# Side-chain swaps in a nanobody against gamma-glutamylcyclotransferase

The target was a gamma-glutamylcyclotransferase from Mycobacteriaceae.

Target sequence: MTARVFVYGTLKPGQHRWPALARFADGEQVDARVPGLLFDPGWGWPAAVFDPDHPEDVPGVVVAIEPDSIREALATLDDIEGVAAGLFERVLLDVGGAPCWAYHWPGPTAQFRRIPCWPPPGTG

Starting nanobody, numbered sequentially along the chain: QVQLQESGGGLVAAGGSLRLSCAASGNTSSIIGIGWYRQAPGKERELVASILVTGRTKYADSVKGRFTISRDNAKNTVYLAMASLKPEDTAVYYCAAMPAESFNNGNFGEESYTYWGQGTQVTVSS

Co-folded model of the target and the binder:
């Protein structure tokens, strides 16, 4: 089981849900980009649709998790992302040639605004 | 402000079918889930079925295989198709809506549904 998580929204360092992930973090946080699209539903949090063949990418951060805590960390993140309810899906991505957990939006996106990053630019 | 209006309840013989409708109006763009709850006399209100904005559905064990929840986005309406009805299905059925803000703590129980309809009676005669 990989001990790495790619976060792209409210769980990133400096974002309001970061503290929930930070308590499990072990090592550096590393900027990364993963093929896919990022959306703003207008609800205060972004939704990513990952696709390894997509020409665009989603900017985010890879967070290493203390190995003895990975099961507890994933259970916590799954709760935050509504995985049991069917909101987000936890998926396994290839990031830099190695496996990494991430939270994929499995639903429609036609009504969402495409954004290049979270928070969206031009919040001014 | 979201308003929910149920319809389609009534009296039906055991083994029969009904389709309930829940029409939503108002600021519905922030709604991420719709659920059908039911309450029989003397019993606690229970989730029957739910559908999230992702398309994911959930059913109570007692109705699996008999009930189907579905959504018509063009009409802003959620349906509960009820088949093979039993006297135990007799209850007031409520439509409820979960706003996006309920996502913030990962709680998708009844407390996360903040908008409720008036209810529609379903009576299944033996």
């Amino acid at each position: 089981m990989t001990a790495r998580v790619f976060v792209y929204g409210t769980l990133k360092p400096g974002q309001h849900r970061w503290p929930a992930l930070a308590r499990f973090a072990d090592g550096e946080q590393v900027d990364a980009r993963v093929p896919g699209l990022l959306f703003d539903p207008g609800w205060g949090w972004p939704a990513a649709v990952f696709d390894p063949d997509h020409p665009e990418d989603v900017p985010g951060v890879v967070v290493a998790i203390e190995p003895d805590s990975i099961r507890e960390a994933l259970a916590t993140l799954d709760d935050i992302e509504g995985v049991a309810a069917g909101l987000f899906e936890r998926v396994l991505l290839d990031v830099g040639g190695a496996p990494c957990w991430a939270y994929h939006w499995p639903g429609p996106t036609a009504q969402f605004r495409r954004i290049p990053c979270w928070p969206p630019p031009g919040t001014g | 402000q979201v308003q929910l209006q149920e319809s389609g309840g009534g009296l039906v013989a055991a083994g029969g079918s009904l389709r309930l409708s829940c029409a939503a109006s108002g600021n519905t763009s922030s709604i991420i889930g719709i659920g059908w709850y039911r309450q029989a006399p003397g019993k606690e209100r229970e989730l029957v079925a739910s559908i999230l904005v992702t398309g994911r559905t959930k059913y109570a064990d007692s109705v699996k295989g008999r009930f189907t929840i579905s959504r018509d986005n063009a009409k802003n309406t959620v349906y509960l198709a009820m088949a093979s009805l039993k006297p135990e299905d007799t209850a007031v059925y409520y439509c409820a809506a979960m706003p996006a803000e309920s996502f913030n703590n990962g709680n998708f129980g009844e407390e996360s549904y903040t908008y409720w309809g008036q209810g529609t009676q379903v009576t299944v005669s033996s």

All structures were modelled, and whether a swap strengthened, weakened or maintained binding was decided by computation, not measurement.

## Round 1: T54Q and G106V

The binder's T54, in CDR2, hydrogen-bonded to the target's G86 backbone and lay against L87, W105, P106 and G107. G106, in CDR3, only grazed the target's D79. With both swapped, predicted affinity was far lower, and the starting design remained the incumbent.

Q54 bonded to the target backbone at G86 and L87 but lost P106, while V106 made a backbone hydrogen bond to the target's R17. These added bonds did not explain the decline, although the longer glutamine may have fitted less snugly than threonine.

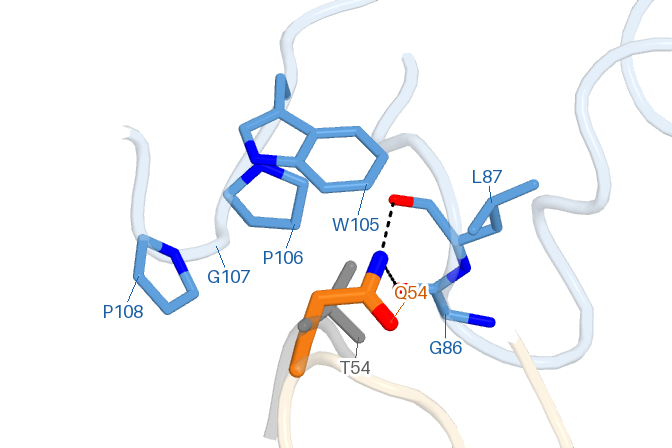
T54Q beside target G86, L87 and W105–P108, with the old side chain gray, the new one orange and target residues blue. Only one of the repeated predictions is pictured each time, with dashes for its possible hydrogen bonds; the description keeps to bonds found in a majority of the models.

## Round 2: T54G and G106Q

The same two binder positions now received glycine and glutamine. The pair was predicted to be strongly deleterious and was discarded.

No reliable bound arrangement emerged. Glycine left no side chain to fill the space by the target's L87 and W105, a plausible cost, though G106Q could also have contributed.

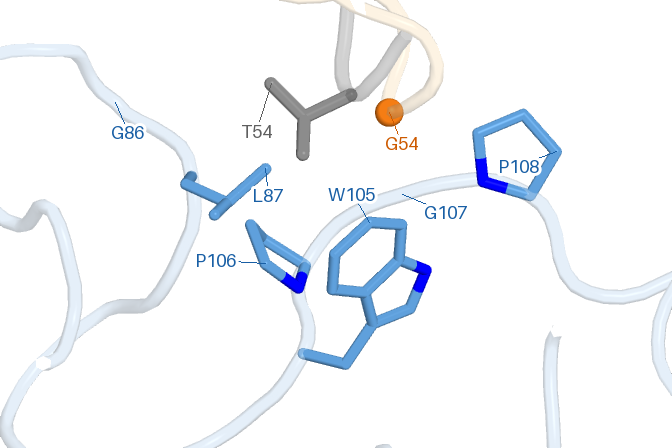
T54G near target G86, L87 and W105–P108.

## Round 3: I34T, T54Q and N104R

T54Q returned with swaps at CDR1's I34, which had no consistent target contact, and CDR3's N104, which made a backbone hydrogen bond to the target's R17. Together they were expected to reduce affinity greatly, so the incumbent stood.

The complex could not be modelled with confidence. Besides the change at 54, a polar residue at 34 may have disturbed the nanobody's own packing.

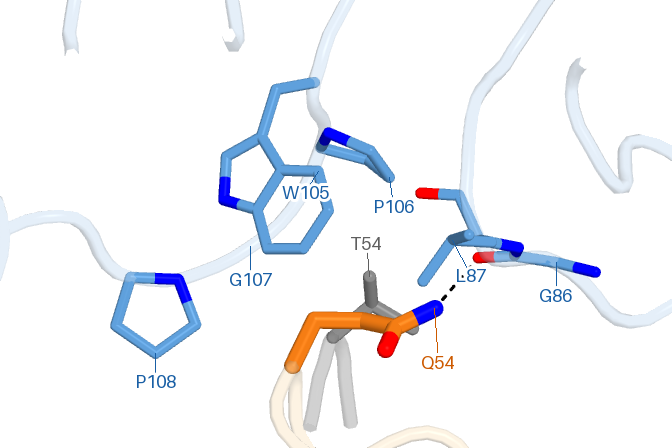
T54Q alongside target G86, L87 and W105–P108.

## Round 4: S30Y, I32W and F103N

In CDR1, S30 brushed the target's W43 and I32 rested on it. CDR3's F103 sat among the target's W45, I80, E81, L87 and F88. Predicted affinity fell sharply with the three swaps, and none was kept.

The variant's placement was uncertain. Two new aromatic rings may have crowded W43, and asparagine offered little to the largely nonpolar patch that F103 had covered.

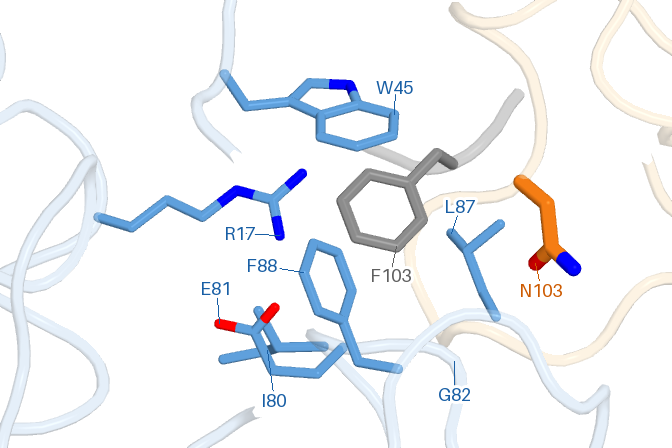
F103N, with the variant superimposed on the earlier design's pose, near target R17, W45, I80–G82, L87 and F88.

## Round 5: R56V, A100I and F108L

CDR2's R56 lay against the target's G86. In CDR3, A100 touched the target's W43, and F108 covered G82, A85 and L87. The combination was predicted to be roughly neutral and did not displace the incumbent.

V56 still met G86, suggesting that this contact needed no positive charge. I100 reached the target's W45 as well as W43, whereas L108 only skimmed A85. Nonpolar packing gained at one position may have offset that lost at the other.

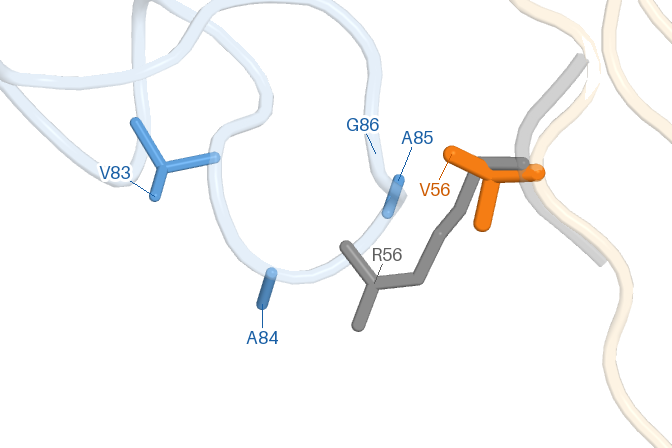
R56V next to target V83–G86.

## Round 6: S30A, I32V and N104Y

Two swaps trimmed the binder side chains facing the target's W43, and the third put a ring on the residue whose backbone bonded to the target's R17. The set was expected to reduce affinity substantially and was dropped.

A30 and V32 made the same contacts as their predecessors, and Y104 kept the backbone bond while also leaning on R17. The contacts offered no clear explanation for the loss.

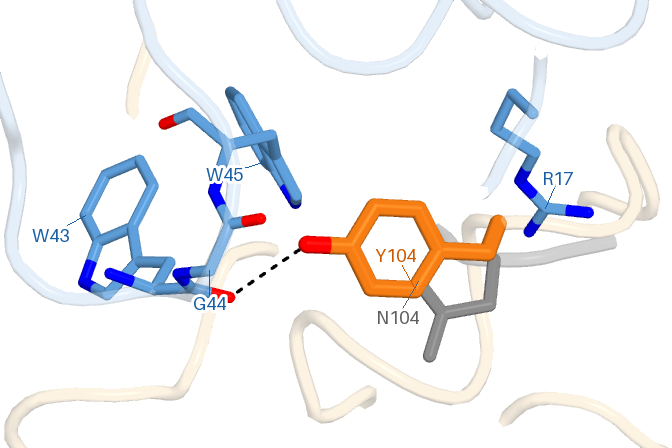
N104Y near target R17 and W43–W45.

## Round 7: T54M, R56V and N104F

These swaps put hydrophobic side chains at two binder positions contacting the target's G86 and one bonded to its R17. Predicted affinity was much lower, leaving the incumbent in place.

The model gave no dependable binding geometry. R56V had appeared in a neutral combination, so suspicion fell more on the long methionine at 54 or the ring at 104.

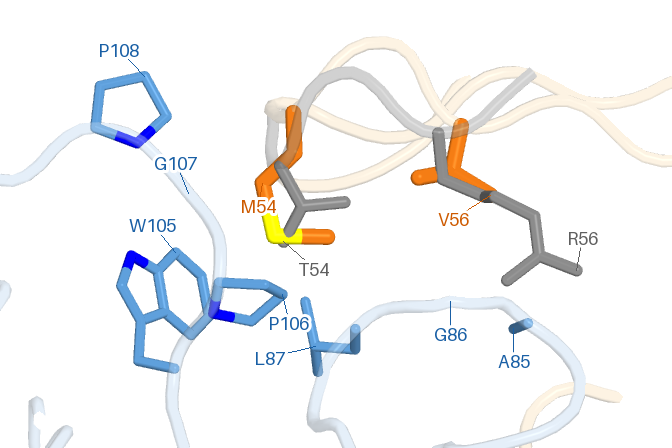
T54M and R56V by target A85–L87 and W105–P108.

## Round 8: L52E and R56Q

CDR2's L52 lay across the target's A85, G86 and L87, with the binder's R56 also touching G86. Swapping both was predicted to be highly deleterious, and the variant was set aside.

No convincing complex was obtained. Glutamate may have been costly because these uncharged target residues offered no counter-charge to compensate for burying it.

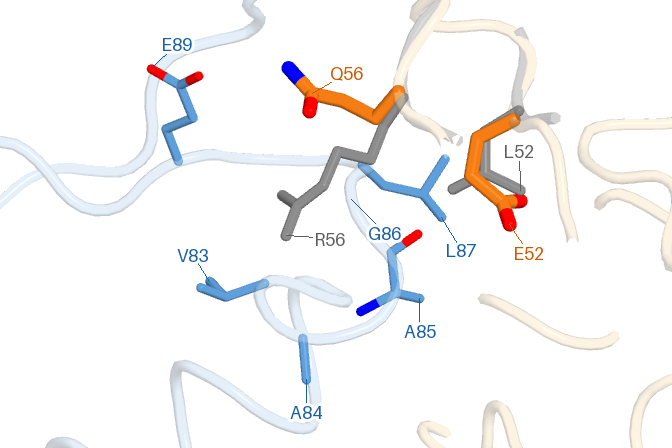
L52E and R56Q facing target V83–L87 and E89.

## Round 9: L52I and T54Q

Both binder residues contacted the target's G86 and L87. The variant's predicted affinity was far below the incumbent's, and it went no further.

Its position on the target was unresolved. Isoleucine preserved hydrophobicity but branches closer to the backbone, which might have mattered. However, T54Q had already accompanied two large losses.

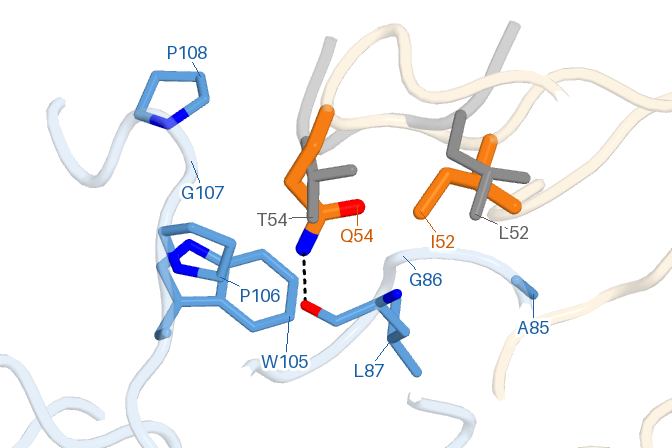
T54Q and L52I near target A85–L87 and W105–P108.

## Round 10: A100T, G106P and F108H

All three swaps fell in CDR3, at residues touching the target's W43, lightly its D79, and its G82, A85 and L87, respectively. They were expected to reduce affinity severely and were not retained.

Again, no trustworthy arrangement was found. Proline restricts the backbone and lacks an amide hydrogen, so it may have reshaped the loop, while histidine brought polarity to a nonpolar surface.

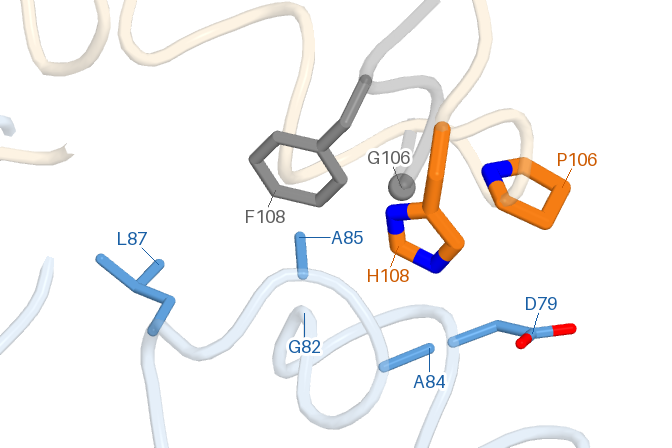
F108H and G106P around target D79, G82, A84, A85 and L87.

## Round 11: T54I and F103L

One swap removed the hydroxyl from the binder residue bonded to the target's G86. The other removed the ring lying among the target's W45, I80, E81, L87 and F88. Predicted affinity was lower, and the incumbent held.

I54 still met L87, W105 and G107 and reached P108, but lost the G86 bond and the P106 contact. L103 kept only W45 from its old partners and made a backbone bond to R17. New backbone bonds from the binder's A100 and N104 to the target's W45 and H16 apparently did not compensate.

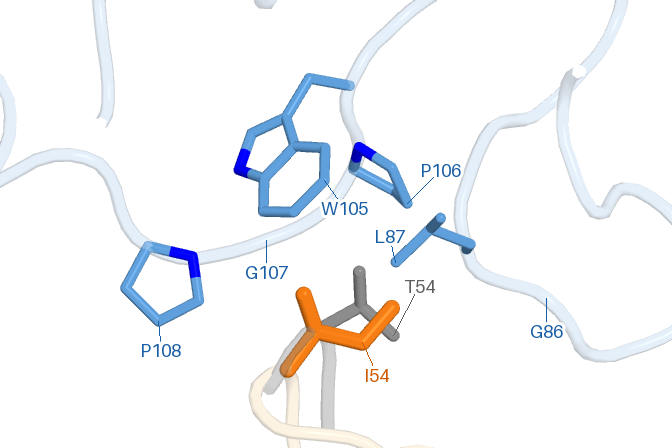
T54I against target G86, L87 and W105–P108.

## Round 12: L52Y, R56N and N104R

Two swaps altered CDR2 residues lying on the target's A85–L87 stretch, and the third altered the binder residue bonded to R17. The trio was predicted to be deleterious and was rejected.

Y52 touched A85 and L87 but no longer G86. N56 added a hydrogen bond to the A85 backbone, while R104 only grazed R17. Tyrosine may have been too bulky for this site.

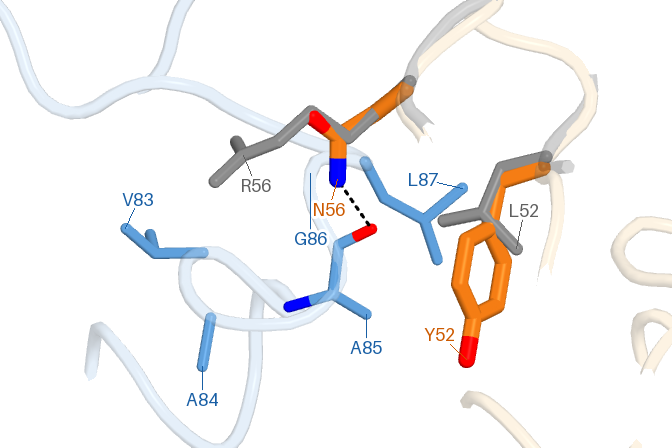
R56N and L52Y beside target V83–L87.

## Round 13: S30N, R56S and N104R

N104R recurred, now with swaps at the binder's S30, at the edge of the target's W43, and R56, against its G86. This set was expected to enhance affinity, and all three swaps entered the new incumbent.

S56 kept the G86 contact and bonded to the A85 backbone, and N30 lightly touched the target's G42 and W43. R104 had no stable contact, but the binder's N105 now bonded to R17. The binder's F103 lost W45 and packed only against L87. Since N56 had made the same A85 bond in a poorer variant, that bond alone was unlikely to explain the gain.

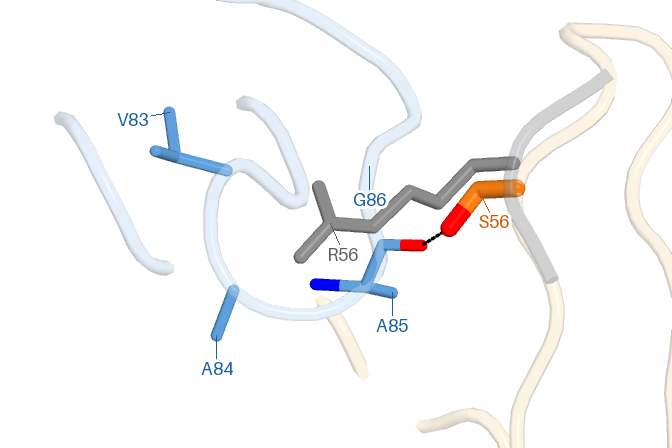
R56S adjacent to target V83–G86.

## Round 14: T54Q and F103G

In the new incumbent, T54 still bonded to the target's G86 and lay against L87 and W105–G107, while F103 touched just L87. Swapping both gave a far lower predicted affinity, and neither was adopted.

Q54 held G86 and L87 but lost W105–G107, and G103 made no lasting contact. The binder's S56 shifted its bond from A85 to G86, and K58 lost its bond to the target's A84. Glutamine had plausibly unsettled CDR2.

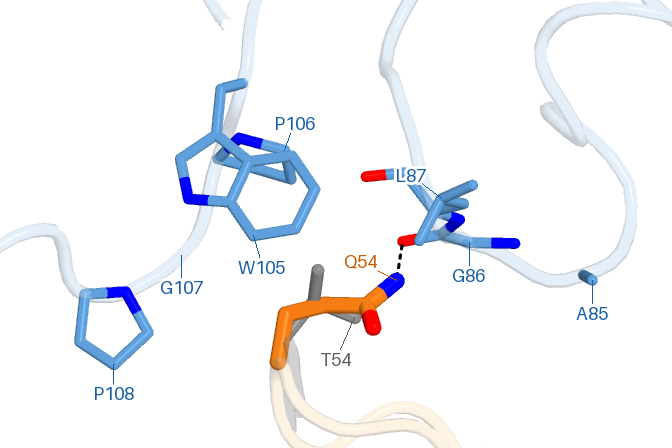
T54Q near target A85–L87 and W105–P108.

## Round 15: L52S and F103G

F103G was now paired with a swap at the binder's L52, which rested on the target's A85 and L87. The pair was predicted to be beneficial, and this variant became the incumbent.

S52 lay against G86 and hydrogen-bonded to its backbone. The binder's G103 and G106 made backbone bonds to the target's R17, A100 made one to W45, and I32 reached L87. Bonds from the binder's S29, S56 and K58 to the target's W43, A85 and A84 disappeared. Smaller side chains may have let both loops settle closer. F103G had also been in round 14, pointing to positions 52 and 54 as the source of the contrast.

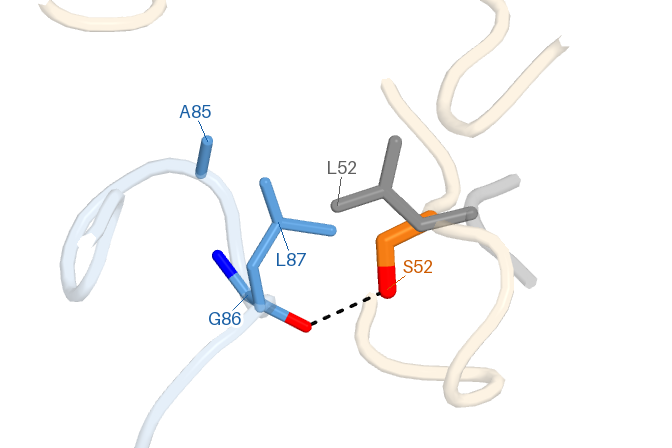
L52S beside target A85, G86 and L87.

## The resulting design

The best design carried S30N, L52S, R56S, F103G and N104R. Its interface was modelled with confidence, and its predicted affinity was far higher than the starting design's.

Final sequence: QVQLQESGGGLVAAGGSLRLSCAASGNTSNIIGIGWYRQAPGKERELVASISVTGSTKYADSVKGRFTISRDNAKNTVYLAMASLKPEDTAVYYCAAMPAESGRNGNFGEESYTYWGQGTQVTVSS

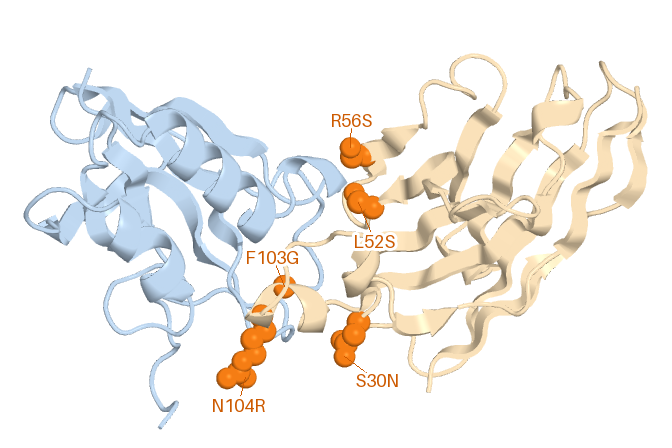
The whole final complex, with the target pale blue, the binder pale orange and side chains that differ from the start as orange spheres.

## What the target wanted from a binder

The predictions favored small hydroxyl-bearing residues in CDR2. The binder's S52 and T54 both bonded to the target's G86 backbone, with S56 packed alongside. T54 also fitted against L87 and W105–G107, and every variant replacing it had lower predicted affinity.

Nonpolar side chains suited the target's hydrophobic surface: the binder's I32, V53 and A100 on W43, and F108 across W45, I80–G82 and L87, much of the patch once covered by F103. The target's R17 was held through backbone bonds from the binder's G103, R104 and G106, suggesting that loop shape mattered more there than charge.

The predictions disfavored combinations that replaced T54 or G106, put a charged or bulky residue at 52, added rings at 30, 32 or 104, or made 108 polar. Because no swap was tested alone, each of these preferences remained an inference.